# Reading a minibinder's interface with 8-oxo-dGTP diphosphatase 1

The starting design is a helical minibinder of 92 residues, modelled against 8-oxo-dGTP diphosphatase 1. All structures and binding effects described here come from computation, not from experiment.

Target sequence: MILAAGKVCVIHRPDYEDWSLPKGKLDEGESHEDAALREVHEETGLRCTLGAELSPQQYVDRKGRPKTVRWWAMAVVDDEGLTPSDEVDERRWIPVAEAEALLDYEHDRALVREALASADRA

Starting binder: GEEEEAEAEFQAALAWFRRNADAIIARLINGPPDSDADADELDRLNETAFLTLRRRMIRLGVRPGDFLGFLRALKRGVGADDWLAAYLRRQQ

Predicted starting complex, target first:
């Protein structure tokens, strides 16, 4: 989850017509941290640093396979710009308080709520 | 015409949802499959039904964040029109 100036970066995927937080799969031998930074860069064009780890996502897929997705708050170091592709065609900076209305997936909305709650306590 | 075709498509999506409710609801919680290498024909048909239902309900005034509640109500046997009428009354 990429945060800057009270906004979160969300991506649009044309195949799903959705808005979601950037995420992706591990490559073989890759740490979760390295995968998160690489996938964010691939999907958004943003180079980031890791902040706090957020609540992990755990579920079983339709084929019975256990899935774990780890999430971090991220800060932007450099913006190389989005190169639109068949997988991601748009990114948008949305005020964090407004992101839940746009985000399609319950876990993504829960992460935004977690970030808001953490910011309020800080 | 277009309106009759869109209504038929919506009703087909409702029928498909009734046969596949748990998988389609899980999609709204966890997201679609990450890799198309793991997706099969059932995943694609579930996705088509999900998108058809979503497009209609958002056009009719349902917020994306409330769509999960709609699908859960459909699974319980609540009719789409009845749910929508009650939803719109609550938005007043």
């Amino acid at each position: 989850m990429i945060l800057a100036a009270g906004k979160v970066c969300v991506i649009h995927r044309p195949d799903y017509e959705d808005w979601s937080l950037p995420k992706g799969k591990l490559d073989e031998g890759e740490s979760h941290e390295d995968a998160a930074l690489r996938e964010v860069h691939e999907e958004t064009g943003l180079r980031c640093t890791l902040g706090a780890e957020l609540s992990p996502q755990q579920y079983v897929d339709r084929k019975g396979r256990p899935k774990t997705v780890r999430w971090w708050a991220m800060a932007v170091v450099d913006d190389e710009g989005l190169t639109p592709s068949d997988e991601v065609d748009e990114r948008r900076w949305i005020p964090v308080a407004e992101a839940e209305a746009l985000l399609d997936y319950e876990h993504d909305r829960a992460l935004v709520r977690e970030a808001l709650a953490s910011a309020d306590r800080a | 015409g277009e309106e009759e075709e869109a209504e038929a498509e919506f009703q087909a999506a409702l029928a498909w949802f009734r046969r596949n409710a748990d998988a389609i609801i899980a999609r709204l919680i966890n997201g679609p499959p990450d890799s198309d290498a793991d997706a099969d024909e059932l995943d694609r048909l579930n996705e088509t039904a999900f998108l058809t239902l979503r497009r209609r309900m958002i056009r009719l005034g349902v917020r994306p964040g409330d769509f999960l509640g709609f699908l859960r109500a459909l699974k319980r046997g609540v009719g789409a029109d009845d749910w929508l009428a009650a939803y719109l009354r609550r938005q007043q």

The binder meets the target with its first two helices and the loop between them. On helix 1, R27 hydrogen-bonds to target Y105, L28 makes a backbone-to-backbone hydrogen bond with target E106, and N30 rests against target Y59.

In the loop, P32 nestles against target Y16 and Y105, P33 has a backbone hydrogen bond to Y16, and D34 lies against target K25. An acidic stretch then meets a basic patch. Binder D38 forms a salt bridge with target R65 and a backbone hydrogen bond to target K63, while binder D40 and D43 pair with target R62, which binder L42 also touches.

Further along helix 2, E47 leans on target Y16 and the charges swap sides: binder R54 and R55 form salt bridges with target D104 and E17, respectively. This design is the first baseline, and any variant predicted to bind better takes over that role.

## Trial 1: Positions 40 and 65

The substitutions are D to T at position 40 and G to P at position 65. In the loop, D40 pairs with target R62, while G65 in helix 3 grazes target R109.

The variant is predicted to bind worse and cannot be placed reliably on the target. Threonine removes a charge and proline may strain the helix, but their effects cannot be separated here.

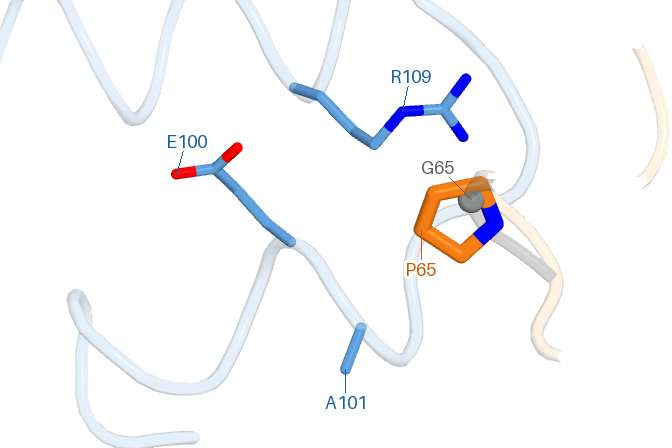
G to P at position 65, with the old residue in gray, the new one in orange, and target E100, A101 and R109 in blue. Each close-up shows one of several predicted models, with close polar atoms joined by dashes; the description keeps to bonds found in a majority of the models.

## Trial 2: Position 65

G to W at position 65 puts the largest side chain where glycine just reaches target R109.

Predicted affinity decreases, and no dependable binding arrangement emerges. There may be too little room for an indole ring beside this target helix.

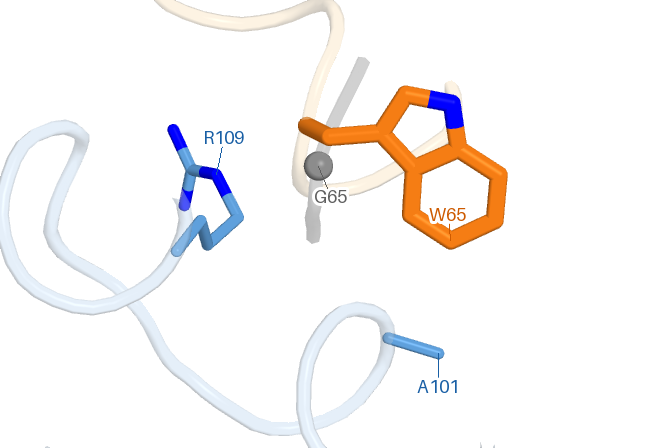
G to W at position 65, beside target A101 and R109.

## Trial 3: Position 54

R to N at position 54 replaces the helix 2 arginine that forms a salt bridge with target D104.

The predicted effect is strongly negative, and the binder's placement becomes uncertain. Asparagine is short and neutral, so it probably lacks both the reach and the charge to engage this acidic spot.

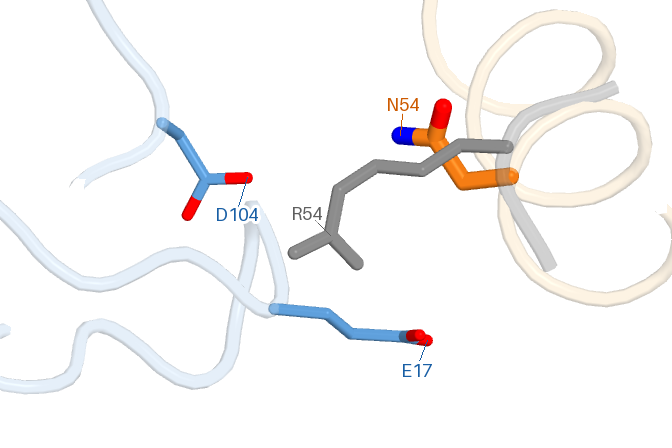
R to N at position 54, overlaid on the baseline pose with target E17 and D104.

## Trial 4: Position 51

In helix 2, L51 brushes target D15, Y16 and E17. The substitution is L to T at position 51.

It is predicted to be deleterious, leaving no trustworthy model of the complex. Threonine offers less hydrophobic surface and suits helices less well, and either could matter.

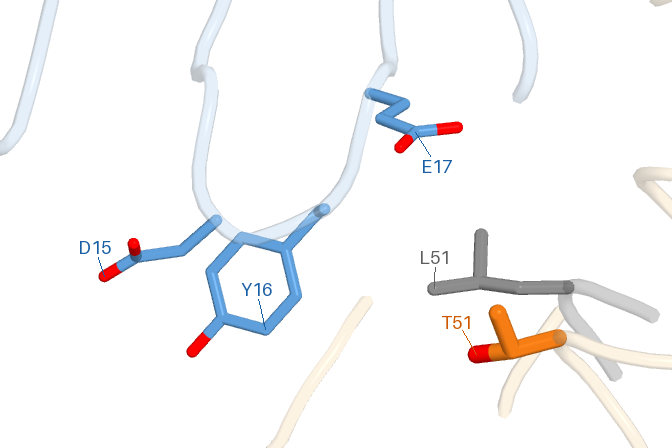
L to T at position 51, near target D15, Y16 and E17.

## Trial 5: Position 29

I to L at position 29 alters a helix 1 residue in light contact with target Q57, Y105, E106 and H107.

The variant is predicted to bind worse, with no settled orientation. These side chains are the same size but branch differently, which suggests that shape matters here.

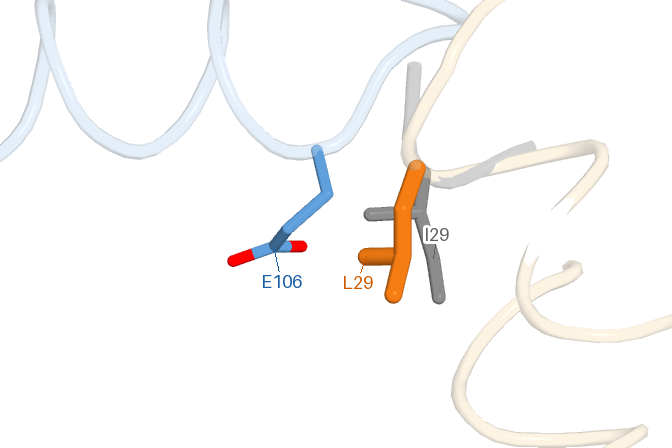
I to L at position 29, next to target E106.

## Trial 6: Position 65

G to Y at position 65 adds a phenol ring where helix 3 skims target R109.

The predicted effect is negative, and the complex is poorly defined. As with tryptophan, crowding is a plausible cause.

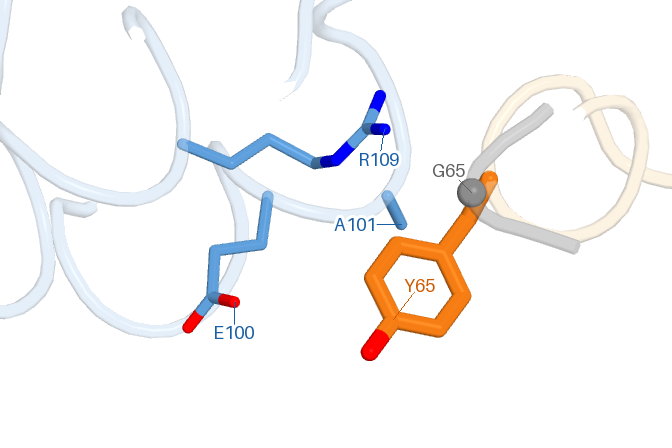
G to Y at position 65, with target E100, A101 and R109.

## Trial 7: Position 34

D to Y at position 34 replaces the loop aspartate that lies against target K25.

Predicted affinity decreases, and the new contacts cannot be read with confidence. A small acid may suit the nearby lysine better than a bulky, neutral ring does.

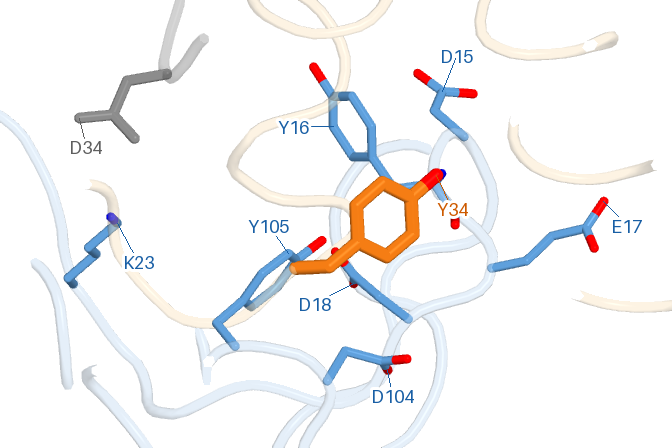
D to Y at position 34, overlaid on the baseline pose with target residues including Y16, K23 and Y105.

## Trial 8: Position 34

D to H at position 34 puts a smaller, polar ring in place of the same neighbour of target K25.

This variant is predicted to bind far worse and finds no clear placement. Histidine can form hydrogen bonds, so polarity alone seems unable to replace the negative charge.

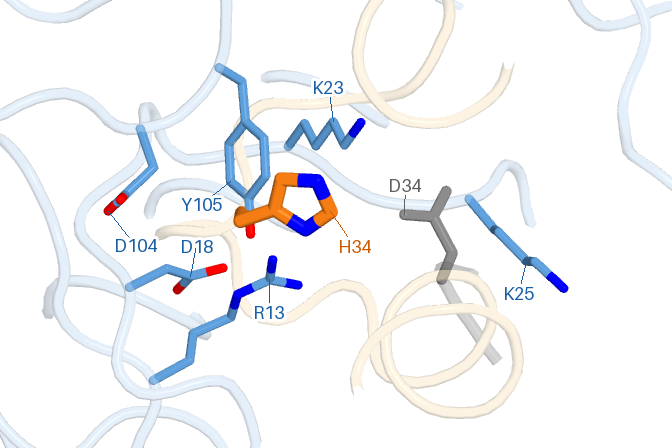
D to H at position 34, overlaid on the baseline pose with target residues including D18, K23 and K25.

## Trial 9: Position 34

D to L at position 34 swaps the acid beside target K25 for a hydrophobic residue of similar shape.

The change is predicted to be strongly deleterious, again without a reliable arrangement. Tyrosine, histidine and leucine all remove the carboxylate, which may attract the lysine or help shape the loop. The starting design remains the baseline.

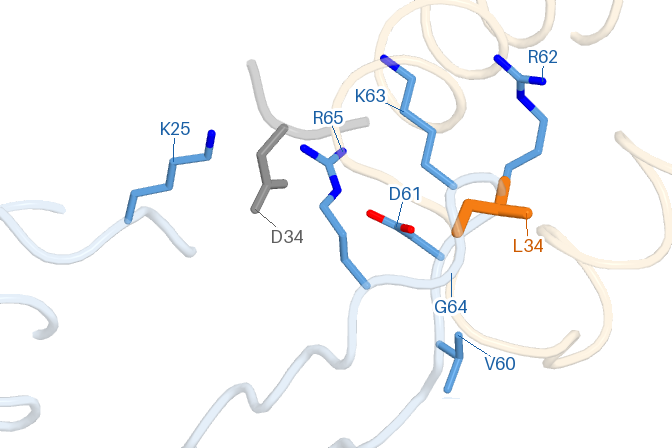
D to L at position 34, overlaid on the baseline pose with target K25 and the stretch from V60 to R65.

## Trial 10: Position 28

L to A at position 28 trims a helix 1 residue whose backbone hydrogen-bonds to that of target E106.

The variant is predicted to bind better and becomes the baseline. A28 keeps the bond, and neighbouring I29 gains its own backbone hydrogen bond with E106. The smaller side chain probably lets the two main chains settle closer together.

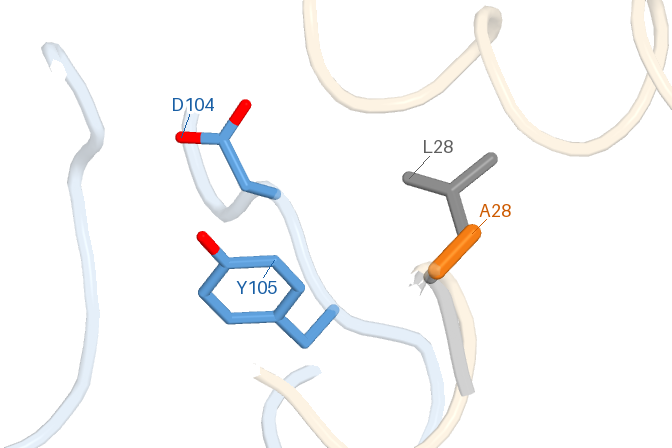
L to A at position 28, beside target D104 and Y105.

## Trial 11: Position 35

Loop residue S35 makes only glancing contact with target K25. The substitution is S to D at position 35.

It is predicted to be neutral, so serine stays. Aspartate touches the lysine just as lightly, suggesting that an opposite charge adds little unless it is positioned to pair.

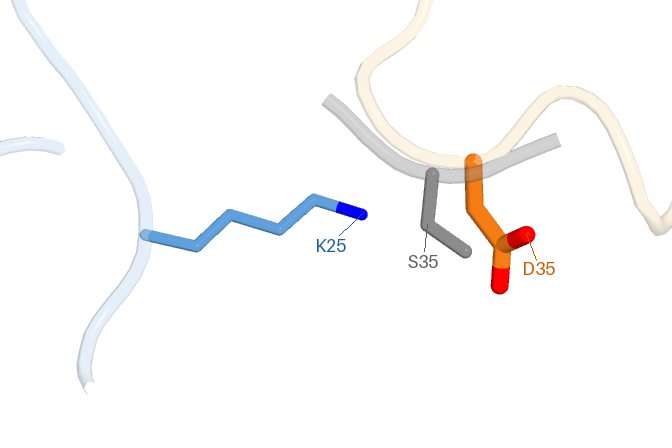
S to D at position 35, near target K25.

## Trial 12: Position 28

A to Y at position 28 puts a large ring on the residue bonded to the backbone of target E106.

Predicted affinity decreases sharply, and the binder loses its defined placement. Alanine, leucine and tyrosine fare progressively worse here, consistent with a tight space.

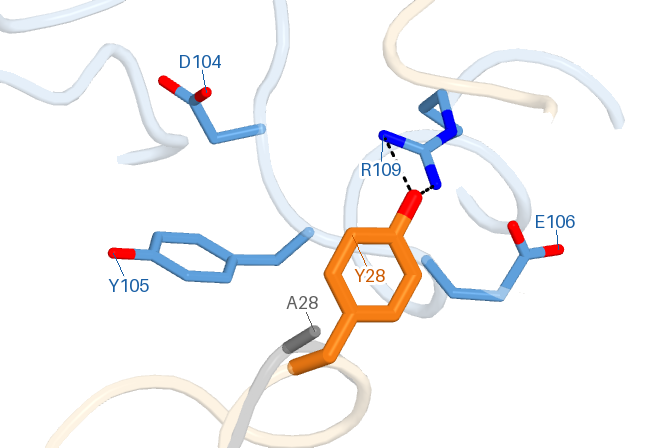
A to Y at position 28, with target D104, Y105, E106 and R109.

## Trial 13: Position 55

R to K at position 55 changes the helix 2 partner in a salt bridge with target E17.

Predicted affinity is essentially unchanged, and the baseline keeps arginine. Lysine only grazes E17, so this particular bridge may contribute little, or a nearby positive charge may be enough.

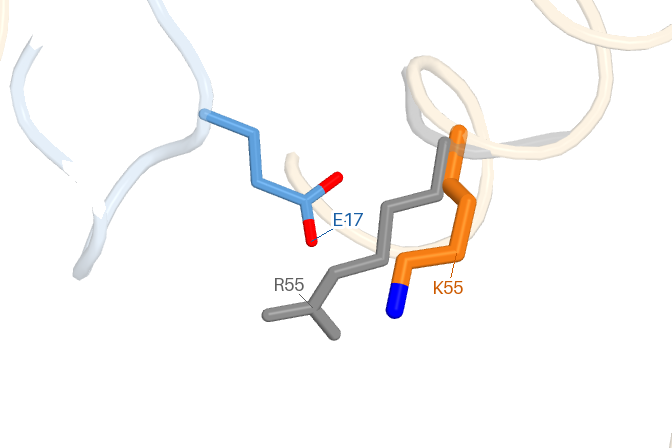
R to K at position 55, next to target E17.

## Trial 14: Position 43

D to E at position 43 lengthens a helix 2 acid that pairs with target R62.

The predicted effect is negative. Glutamate keeps the salt bridge and also lies against R62, so the contacts do not explain the decline.

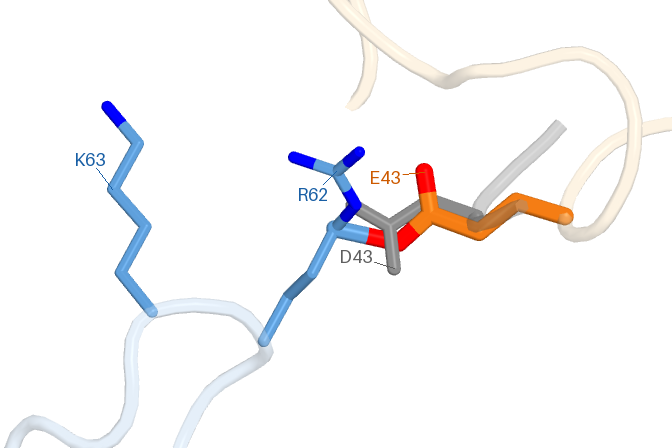
D to E at position 43, with target R62 and K63.

## Trial 15: Position 58

I to R at position 58 replaces a helix 2 residue that has no consistent contact with the target.

Predicted affinity increases greatly, and R58 joins A28 in the baseline. The arginine forms a salt bridge with target D104 and a hydrogen bond to the backbone of target E17. Its length and charge probably let it use an acidic site beyond isoleucine's reach, outweighing the loss of a backbone hydrogen bond between binder G65 and target A101.

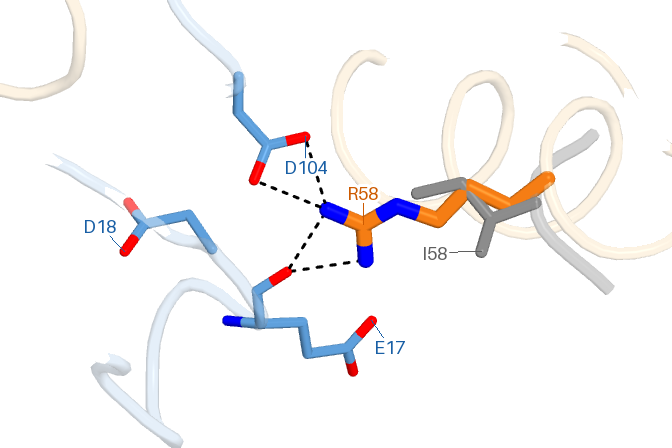
I to R at position 58, with target E17, D18 and D104.

## Trial 16: Position 29

Binder I29 now rests against target E106 and hydrogen-bonds, backbone to backbone, with E106 and H107. The substitution is I to M at position 29.

The variant is predicted to bind worse. Methionine preserves those contacts, but binder R54 loses its hydrogen bond to the backbone of target E17. Given the leucine result, isoleucine's branching close to the main chain may help seat the wider interface.

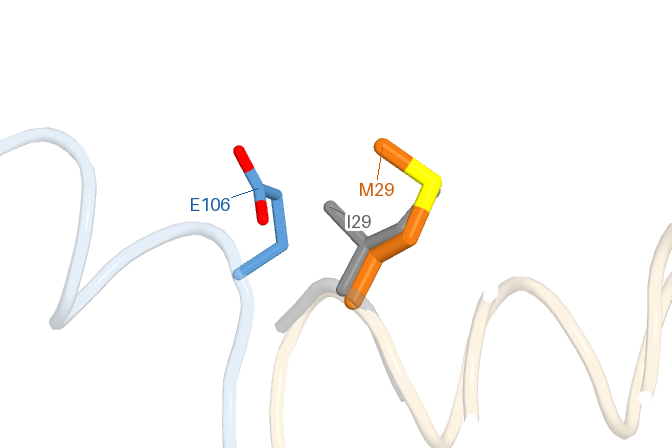
I to M at position 29, beside target E106.

## Trial 17: Positions 32 and 47

This trial combines P to D at position 32 with E to P at position 47. Loop residue P32 sits against target Y16 and Y105, and E47 in helix 2 also touches Y16.

The pair is predicted to be strongly deleterious, with no convincing bound structure. A charge may fit poorly between the tyrosines, and proline may disrupt the helix. Either or both could be responsible.

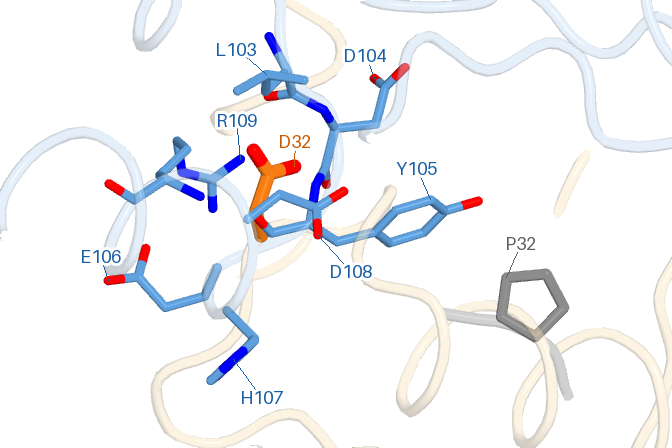
P to D at position 32, overlaid on the baseline pose with target L103 through R109.

## Trial 18: Positions 26 and 27

Helix 1 receives A to Q at position 26 and R to L at position 27. A26 has no persistent target contact, and in this baseline R27 only brushes target Y16 and Y105.

The predicted effect is positive, and both substitutions are kept. Q26 lies against target Y59, while L27 grazes target Y105. Elsewhere, binder D43 gains a salt bridge with target K63, and binder R54 loses its bridge to target D104 and its hydrogen bond to the backbone of target E17. The added contact with Y59 may help, but neither substitution is tested alone.

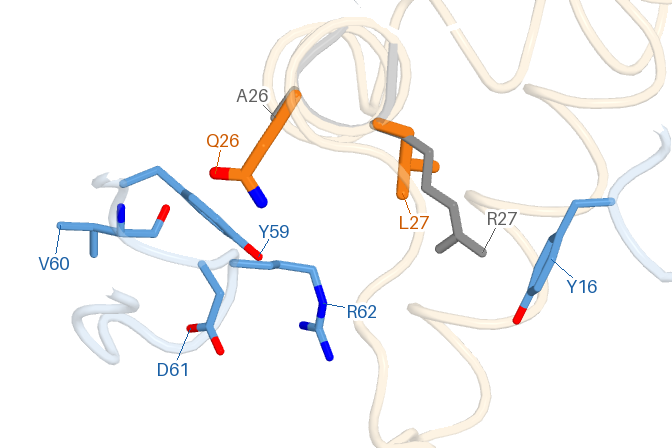
A to Q at position 26 and R to L at position 27, with target Y16 and Y59 through R62.

## The best design

The best variant in the series carries Q26, L27, A28 and R58. It is predicted to bind far better than the start, and its interface is modelled with confidence.

Final binder: GEEEEAEAEFQAALAWFRRNADAIIQLAINGPPDSDADADELDRLNETAFLTLRRRMRRLGVRPGDFLGFLRALKRGVGADDWLAAYLRRQQ

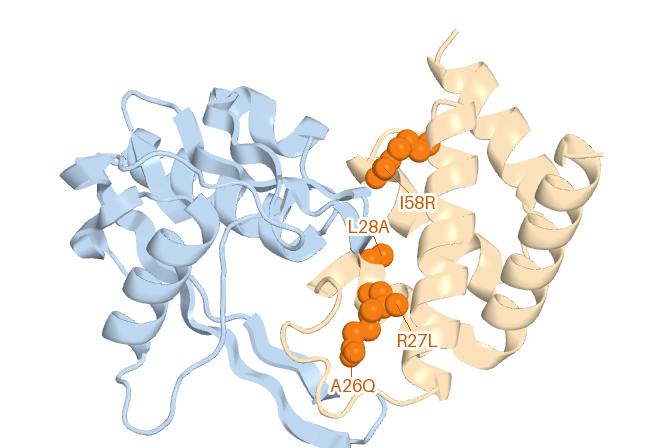
The whole final complex, with the target in pale blue, the binder in pale orange and the side chains that differ from the start as orange spheres.

## What this target wants from a binder

The predictions favor close backbone contact with target E106 and H107, supported by a small alanine at binder position 28 and isoleucine, rather than leucine or methionine, at 29. They also favor Q26 and L27 as a pair. In the final model, the target's tyrosines provide packing surfaces: Y59 for binder Q26 and N30, Y16 for binder P32 and L51, and Y105 for binder P32 and F50.

Around target E17 and D104, long, positive side chains are favored, especially arginine at binder positions 54 and 58. R58 ends up holding the salt bridge to D104, while R54 lies against that residue and hydrogen-bonds to target Y105 and the backbone of target Y16. Position 55 accepts arginine or lysine.

The target's basic regions are matched by acids. Binder D34 sits by target K23 and K25, and binder D38, D40 and D43 face the patch formed by target R62, K63 and R65, with aspartate preferred over glutamate at 43.

The predictions argue against bulk at binder positions 28 and 65, removing the acid at 34, a short neutral residue at 54, and threonine at 51. Introducing proline into the helices also looks risky, though that evidence comes only from paired substitutions.